Researcher: The target is the bacterial thiamine biosynthesis protein ThiS: MTVWLNSEQKQLEDPTCLAEALARWQPPGEGFAIAINDVFVPRANYAATQLRDGDQIELLVPMQGG

The starting antibody Fv is: VH: QVQLVQSGAEVKKPGSSVKVSCKASGYTFSIYILHWVRQAPGQGLEWMGEIFPKYGTGDYNQRFKGRVTITADESTSTAYMELSSLRSEDTAVYYCARDGYGGIGPFAIWGQGTLVTVSS VL: DIVMTQTPLSLSVTPGQPASISCRSSQSLEGSYLKNSLHWYLQKPGQSPQLLIYEISNRFSGVPDRFSGSGSGTDFTLKISRVEAEDVGVYYCMQSGPEEDTFGQGTKLEIK

Modelled complex:
Amino acid sequence: MTVWLNSEQKQLEDPTCLAEALARWQPPGEGFAIAINDVFVPRANYAATQLRDGDQIELLVPMQGG
Amino acid sequence: QVQLVQSGAEVKKPGSSVKVSCKASGYTFSIYILHWVRQAPGQGLEWMGEIFPKYGTGDYNQRFKGRVTITADESTSTAYMELSSLRSEDTAVYYCARDGYGGIGPFAIWGQGTLVTVSS
Amino acid sequence: DIVMTQTPLSLSVTPGQPASISCRSSQSLEGSYLKNSLHWYLQKPGQSPQLLIYEISNRFSGVPDRFSGSGSGTDFTLKISRVEAEDVGVYYCMQSGPEEDTFGQGTKLEIK
């Protein structure tokens, strides 16, 4: 299946949950927030969130100091 | 400076509701998750839930069984926690705290706390 | 929920002596994408909690170097190499791992 991480196209096996995708992608190590199709996904839900073909995944890493 | 300023203390009767505000300043409110944590007298800290203001949604501690509602108003940079069907056990200091994702550390910034007393 | 268990619950220390506080989680906090999800807070009398140590061992800005954190898996430790009078208060560990955020029950530090 194909999903989008920010503006980048990603290929994943079907099925893959969000937790598994994040384990593969290894986002930068200090923390982030996730939204899928403009819906916030709390960290507690990553393992229970099944990804689907065409999902628009936003990874947010806000700037410090402001 | 980054600040979270909460509304004042409240005295409530059992069965009523309370809504505590948390006004943020000094940072971009919409993109930081805000949490609510309470502390009963002489007790430890209990996480109540969170909100991501940009999306207007979050997660809740299931122990409150739908009694808690957390909202955010981006236009005023203010988050709210409403606890309904109050019981004497809900007497506590209620804190808002900002999540620190992006290298700041979680709950690096706390509000001053709001005492809610539930008594007959 | 992940239960966080602190020991001791109370600690009385002479100024200048070391102190050590243990925090144990009911399940491992190690994960492939949620790294080092254990943090320490101090609540001084009459104040809001303040962050001391984040992600097991990183001191938050302005925290003295006499505070250190360590651990992995289910076992974590906060150490104070030389306790000072301003260190009085209640210390909490917190996990921000794969489930809801949970705090330990607290460890009260007093000066002898």

Modeller: All structures and binding effects here are computed predictions, not experimental measurements.

Researcher: Numbering each chain sequentially, with H: for heavy, L: for light and no prefix for the target, would L:S96I make the complex more or less stable?

Modeller: Less stable, by prediction. L:S96 in CDR-L3 has a backbone hydrogen bond to R43. With the bulkier, nonpolar isoleucine, no reliable pose emerges, so the cause is unclear. The starting design remains the current lead.

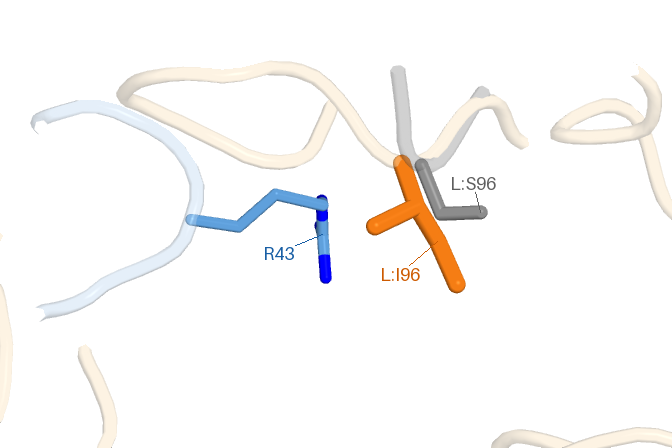
L:S96I near R43, laid onto the earlier pose, with the old side chain gray, the new one orange and target residues blue. In every panel, a dashed line is a polar contact in that particular model; the text counts only contacts that most of the models share.

Researcher: Does H:F52W+H:G103N compromise binding relative to the current lead?

Modeller: Yes, it is predicted to. H:F52 in CDR-H2 rests against the hydrophobic A33, F40 and L60, while H:G103 in CDR-H3 grazes E30 and Q64. Both replacements are larger and might crowd the interface, but the mutant's placement is uncertain and neither can be blamed alone.

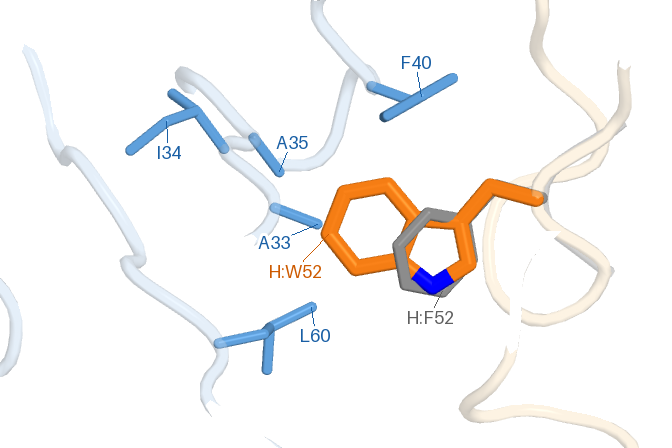
H:F52W laid onto the earlier pose, beside A33, F40 and L60.

Researcher: Could H:D59Q+H:G103F weaken the interaction?

Modeller: Yes, weaker binding is expected. H:D59 in CDR-H2 lies against P42. Glutamine removes its charge, while phenylalanine replaces a flexible glycine with a large ring. The mutant has no dependable pose to show which matters.

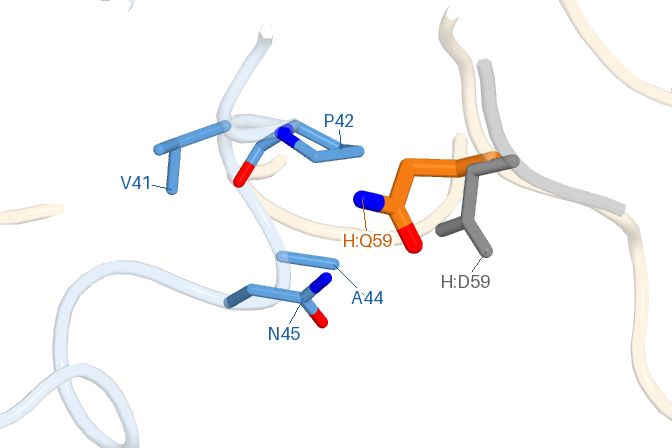
H:D59Q laid onto the earlier pose, near V41, P42, A44 and N45.

Researcher: If H:T57G+L:S96I went in, would the complex be more or less stable?

Modeller: More stable in the model, and this becomes the current lead. Position H:57 in CDR-H2 only brushes F40 before and after, but the pose shifts. L:I96 now sits against E30 instead of bonding to R43. R43 gains a salt bridge with H:E50, and H:D59 packs against it and hydrogen bonds to its backbone. H:I33 leaves F40, and H:Y101 leaves G31 and F32. Since L:S96I alone is unfavorable, the glycine may permit an arrangement that accommodates it.

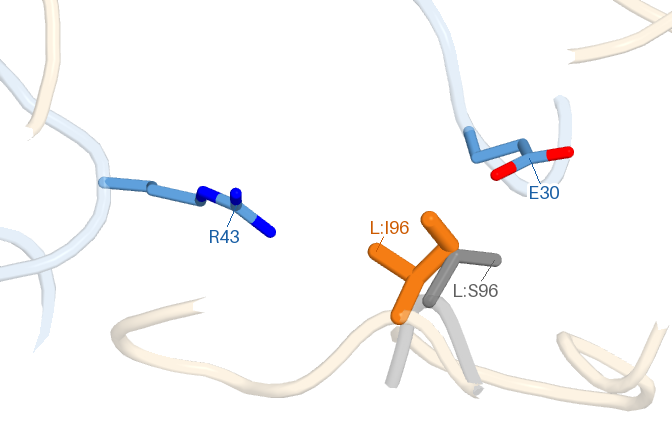
L:S96I with E30 and R43, the old binder laid onto the new pose.

Researcher: Does H:P106A compromise binding?

Modeller: Yes, severely, according to the prediction. H:P106 in CDR-H3 leans on E30, and the alanine mutant cannot be placed reliably. Proline restricts the backbone, so loop shape may be involved in this particular design.

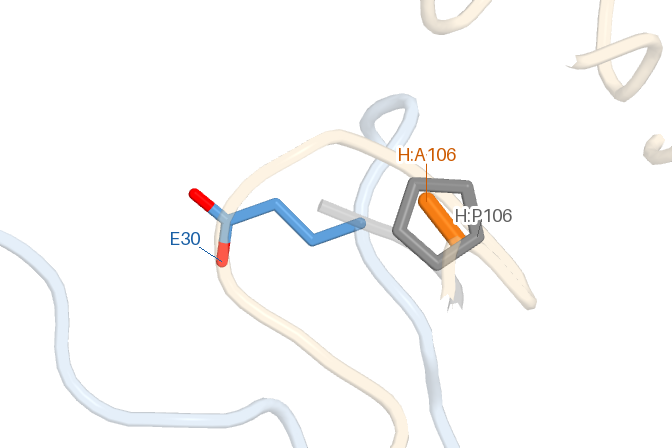
H:P106A beside E30.

Researcher: Could H:G57V+H:P106T weaken the interaction?

Modeller: Yes, the predicted loss is large. The glycine skims F40 and the proline contacts E30, but no trustworthy pose shows what their replacements do. Both are beta-branched and may fit these loops poorly, though their effects cannot be separated.

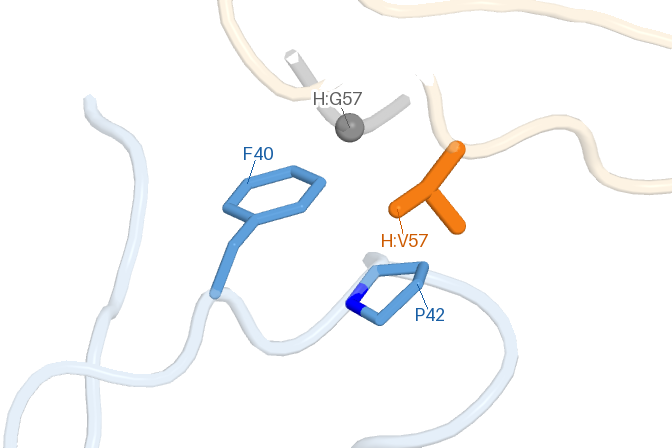
H:G57V near F40 and P42.

Researcher: Would H:Y32F+H:G58S leave the complex more or less stable?

Modeller: Far less stable, as computed. H:Y32 in CDR-H1 lies against P62 and hydrogen bonds to the M63 backbone, while H:G58 in CDR-H2 only grazes F40 and P42. Phenylalanine lacks tyrosine's hydroxyl and serine limits backbone freedom, but with the pose unresolved, the cause stays open.

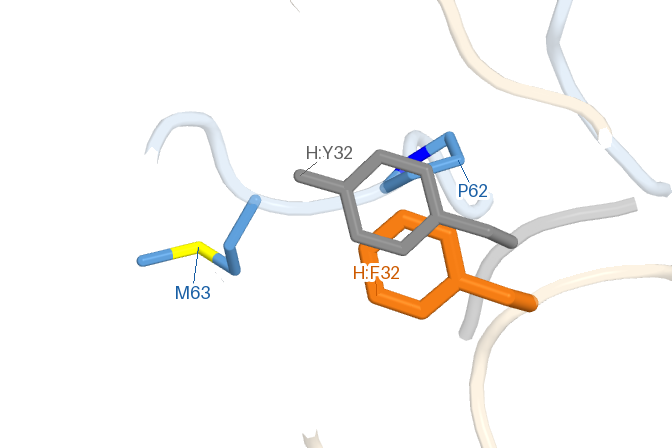
H:Y32F beside P62 and M63.

Researcher: Does L:K35A compromise binding?

Modeller: Yes, predicted binding drops. L:K35 in CDR-L1 hydrogen bonds to Q26, whereas the short, nonpolar alanine makes no lasting target contact. New packing between L:S37 and E30 apparently does not compensate.

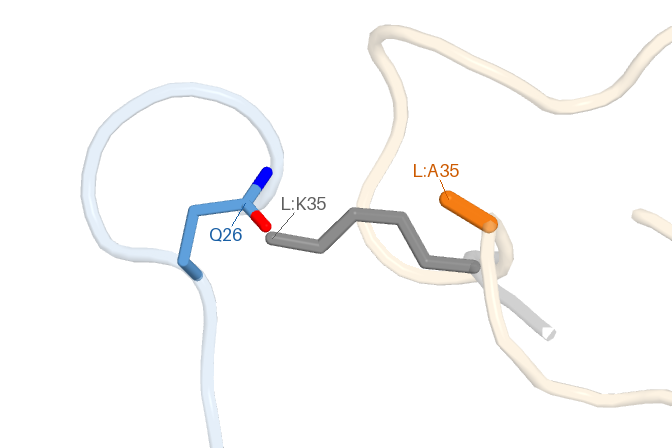
L:K35A near Q26.

Researcher: Could H:Y32I+H:P106H weaken the interaction?

Modeller: Unlikely; it is predicted to stay similar, so the current lead stands. Isoleucine keeps the P62 packing without the M63 bond, and histidine has no steady contact with the target. CDR-H3 rearranges: H:Y101 trades P28 and V61 for Q64, H:I104 trades M63 for G31, and H:G102 bonds backbone to backbone with P62. These gains may offset the losses, so neither the M63 bond nor the proline seems indispensable.

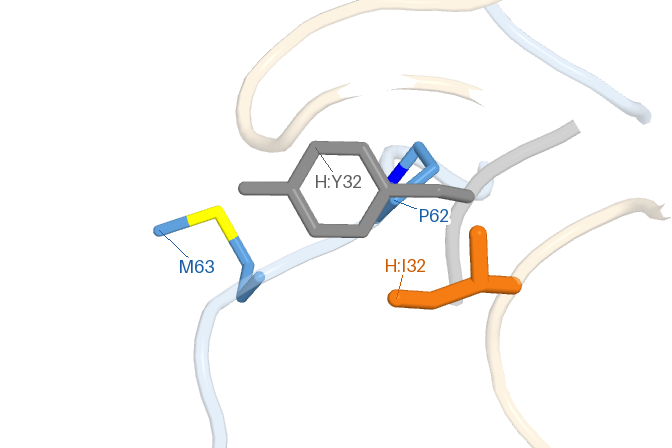
H:Y32I beside P62 and M63.

Researcher: With H:D59P, would the complex be more or less stable?

Modeller: Much less stable, by prediction. The aspartate contacts P42 and R43, hydrogen bonds to the R43 and A44 backbones, and forms a salt bridge with R43. Proline has no polar side chain for those bonds and may distort the backbone too. No convincing pose remains.

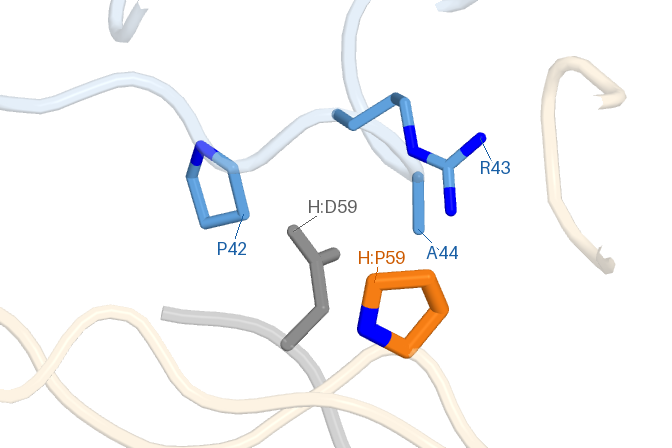
H:D59P with P42, R43 and A44.

Researcher: Does H:I33F compromise binding?

Modeller: No, it is a large predicted improvement and becomes the current lead. The CDR-H1 isoleucine hardly reaches G31 and F32, whereas phenylalanine settles against G31, A33 and F40. Its broad ring plausibly covers a nonpolar patch that was poorly filled. Elsewhere, H:D59 moves its packing from R43 to A44, H:Y101 loses V61 and H:I104 loses M63.

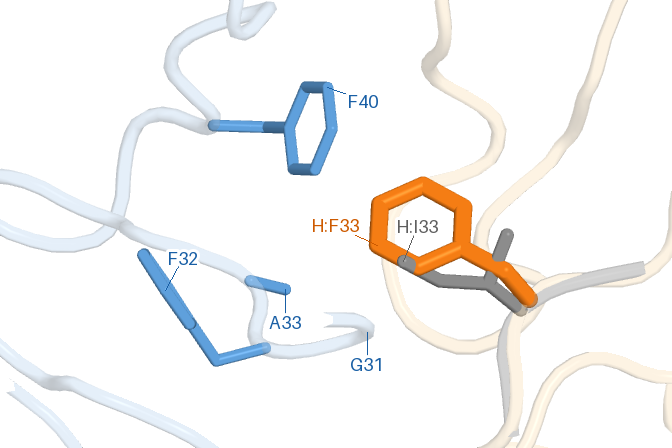
H:I33F with G31, F32, A33 and F40.

Researcher: Could H:D59E+L:D101I weaken the interaction?

Modeller: Yes, the model expects it to. Glutamate keeps the bonds to the R43 and A44 backbones and the A44 packing, but loses P42. In CDR-L3, isoleucine reduces the L:D101 salt bridge with R43 to a faint touch. L:P98 gains a backbone bond with A44, and L:H39 stops packing against E30. Depriving arginine of an acidic partner is a plausible cause, though it is not isolated.

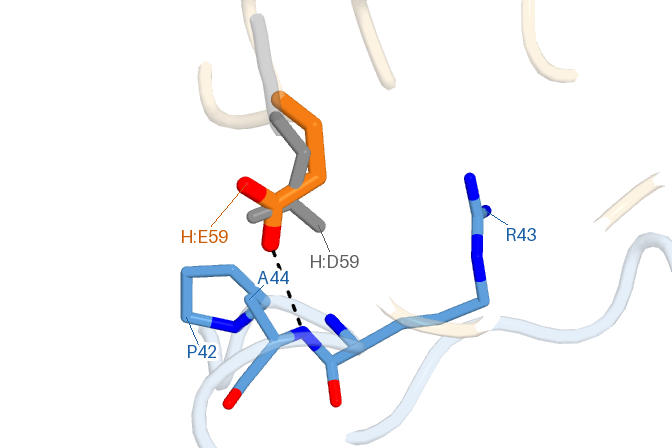
H:D59E with P42, R43 and A44.

Researcher: Would L:E100S make the complex more or less stable?

Modeller: About equally stable, as modelled, so it is not kept. Either residue at this CDR-L3 position only skims R43, suggesting that this charge contributes little. H:Y101 regains V61 and H:I104 regains M63, while the L:K35 bond to Q26 disappears, so that bond is not always needed.

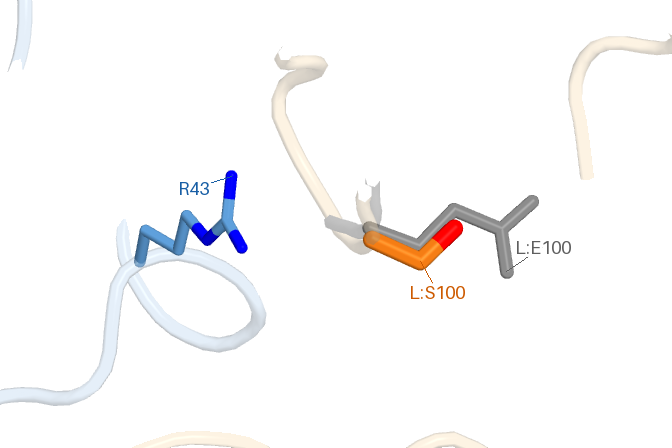
L:E100S near R43.

Researcher: Does L:Y33L+L:E100I compromise binding?

Modeller: Yes, computed binding is weaker. L:Y33 in CDR-L1 spans A19, L22, F32 and Y46, but leucine reaches only L22 and P27. Position L:100 still just grazes R43, and L:K35 loses its Q26 bond. Lost aromatic packing seems the likelier cause, although tolerance of serine at L:100 does not clear isoleucine.

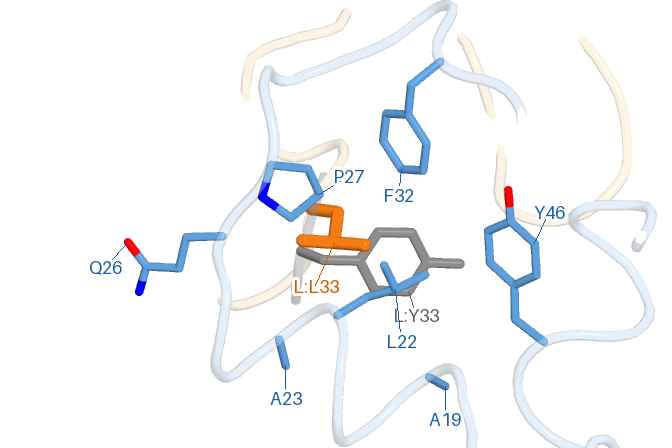
L:Y33L among A19, L22, P27, F32 and Y46.

Researcher: Could H:G102D+L:L38V weaken the interaction?

Modeller: Unlikely; it is predicted to strengthen it, and this becomes the current lead. Position H:102 in CDR-H3 goes from no stable contact to brushing P28, while L:38 in CDR-L1 has none before or after. H:I31 gains P62, H:F33 gains F32 and H:K54 gains L60. Meanwhile, E58 loses its H:K54 salt bridge and H:Y55 hydrogen bond, and H:D59 leaves P42. The benefit may come indirectly through loop positioning, and neither substitution can take sole credit.

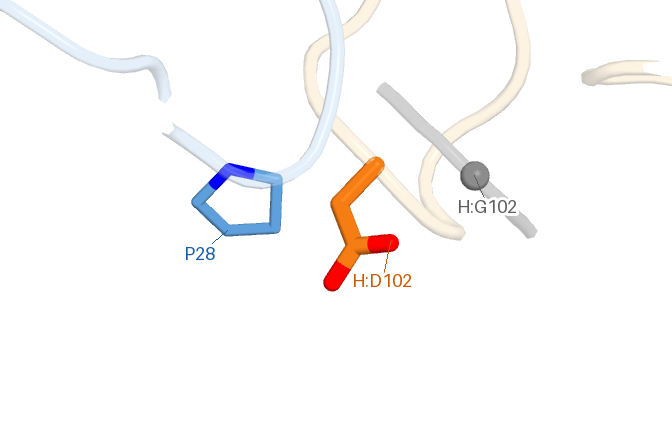
H:G102D near P28.

Researcher: If H:P106A went into this design, would the complex be more or less stable?

Modeller: About equally stable, by prediction, so the proline stays. It now only grazes E30, as does alanine. H:D102 and H:G103 gain backbone bonds with P62 and E30 respectively, H:Y101 trades P28 for Q64, H:K54 leaves L60, and H:D99 no longer sits close to the like-charged E30. The same substitution is very costly in the earlier design, so its effect appears to depend on its surroundings.

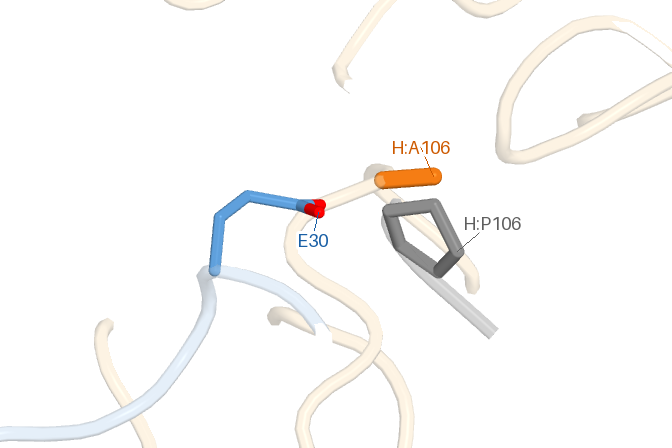
H:P106A beside E30.

Researcher: Does H:Y32E compromise binding?

Modeller: Yes, it is expected to. Tyrosine's P62 packing and M63 bond give way to a glancing contact with P62, suggesting that a carboxylate suits the nonpolar proline ring poorly. H:I31 also loses P62, and H:K54 and H:Y55 lose L60. H:Y55 bonding to E58 and H:D59 packing against P42 and R43 apparently cannot make up for it.

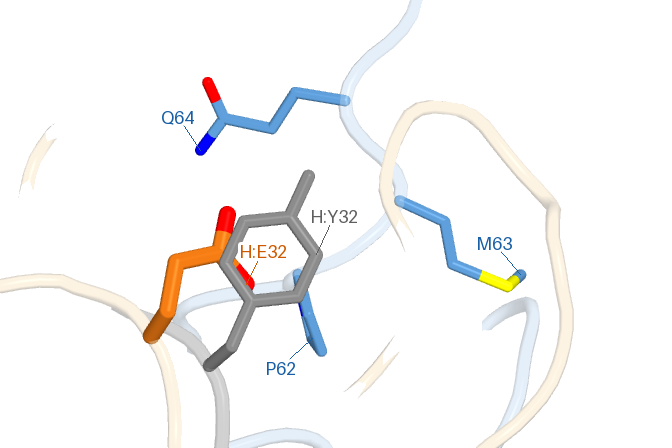
H:Y32E with P62, M63 and Q64.

Researcher: Which design is best overall?

Modeller: The one carrying H:I33F+H:T57G+H:G102D+L:L38V+L:S96I, predicted to bind far better than the start, with a confidently modelled interface: VH: QVQLVQSGAEVKKPGSSVKVSCKASGYTFSIYFLHWVRQAPGQGLEWMGEIFPKYGGGDYNQRFKGRVTITADESTSTAYMELSSLRSEDTAVYYCARDGYDGIGPFAIWGQGTLVTVSS VL: DIVMTQTPLSLSVTPGQPASISCRSSQSLEGSYLKNSVHWYLQKPGQSPQLLIYEISNRFSGVPDRFSGSGSGTDFTLKISRVEAEDVGVYYCMQIGPEEDTFGQGTKLEIK

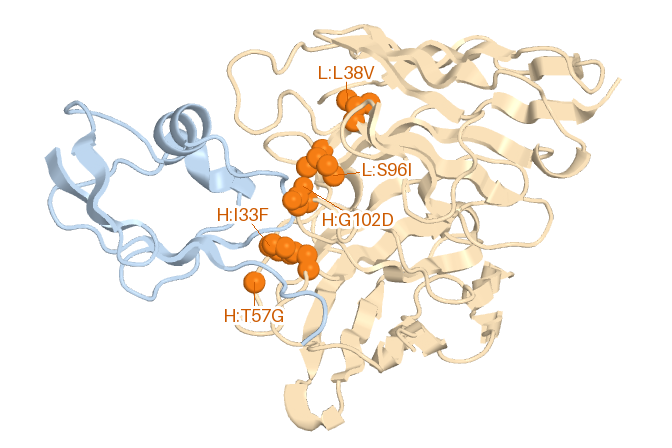
The whole final complex, with the target pale blue, the binder pale orange and side chains that differ from the start as orange spheres.

Researcher: What does this target want from a binder?

Modeller: The predictions favor aromatic rings over its nonpolar surface. H:F33 against F32, A33 and F40 has the clearest support, with H:F52 and H:Y55 covering F40 and L60. L:Y33 covers L22, F32 and Y46. P62 suits nonpolar packing from H:I31, H:Y32, H:Y101 and H:I104.

They also favor acidic partners for R43 at H:E50 and L:D101, with H:D59 bonding to the R43 and A44 backbones. E30 takes hydrogen bonds from L:S37 and L:H39 and packing from L:I96, which is favored with glycine at H:57 but not alone. The acidic H:D99 and L:E55 remain near E30, a possible source of repulsion.

The predictions argue against glutamate at H:32, proline at H:59 and alanine at L:35. Less certainly, because the evidence comes from paired substitutions, they discourage enlarging H:G103, removing the L:Y33 ring or neutralizing L:D101. Changes at H:106 need judging afresh in each design.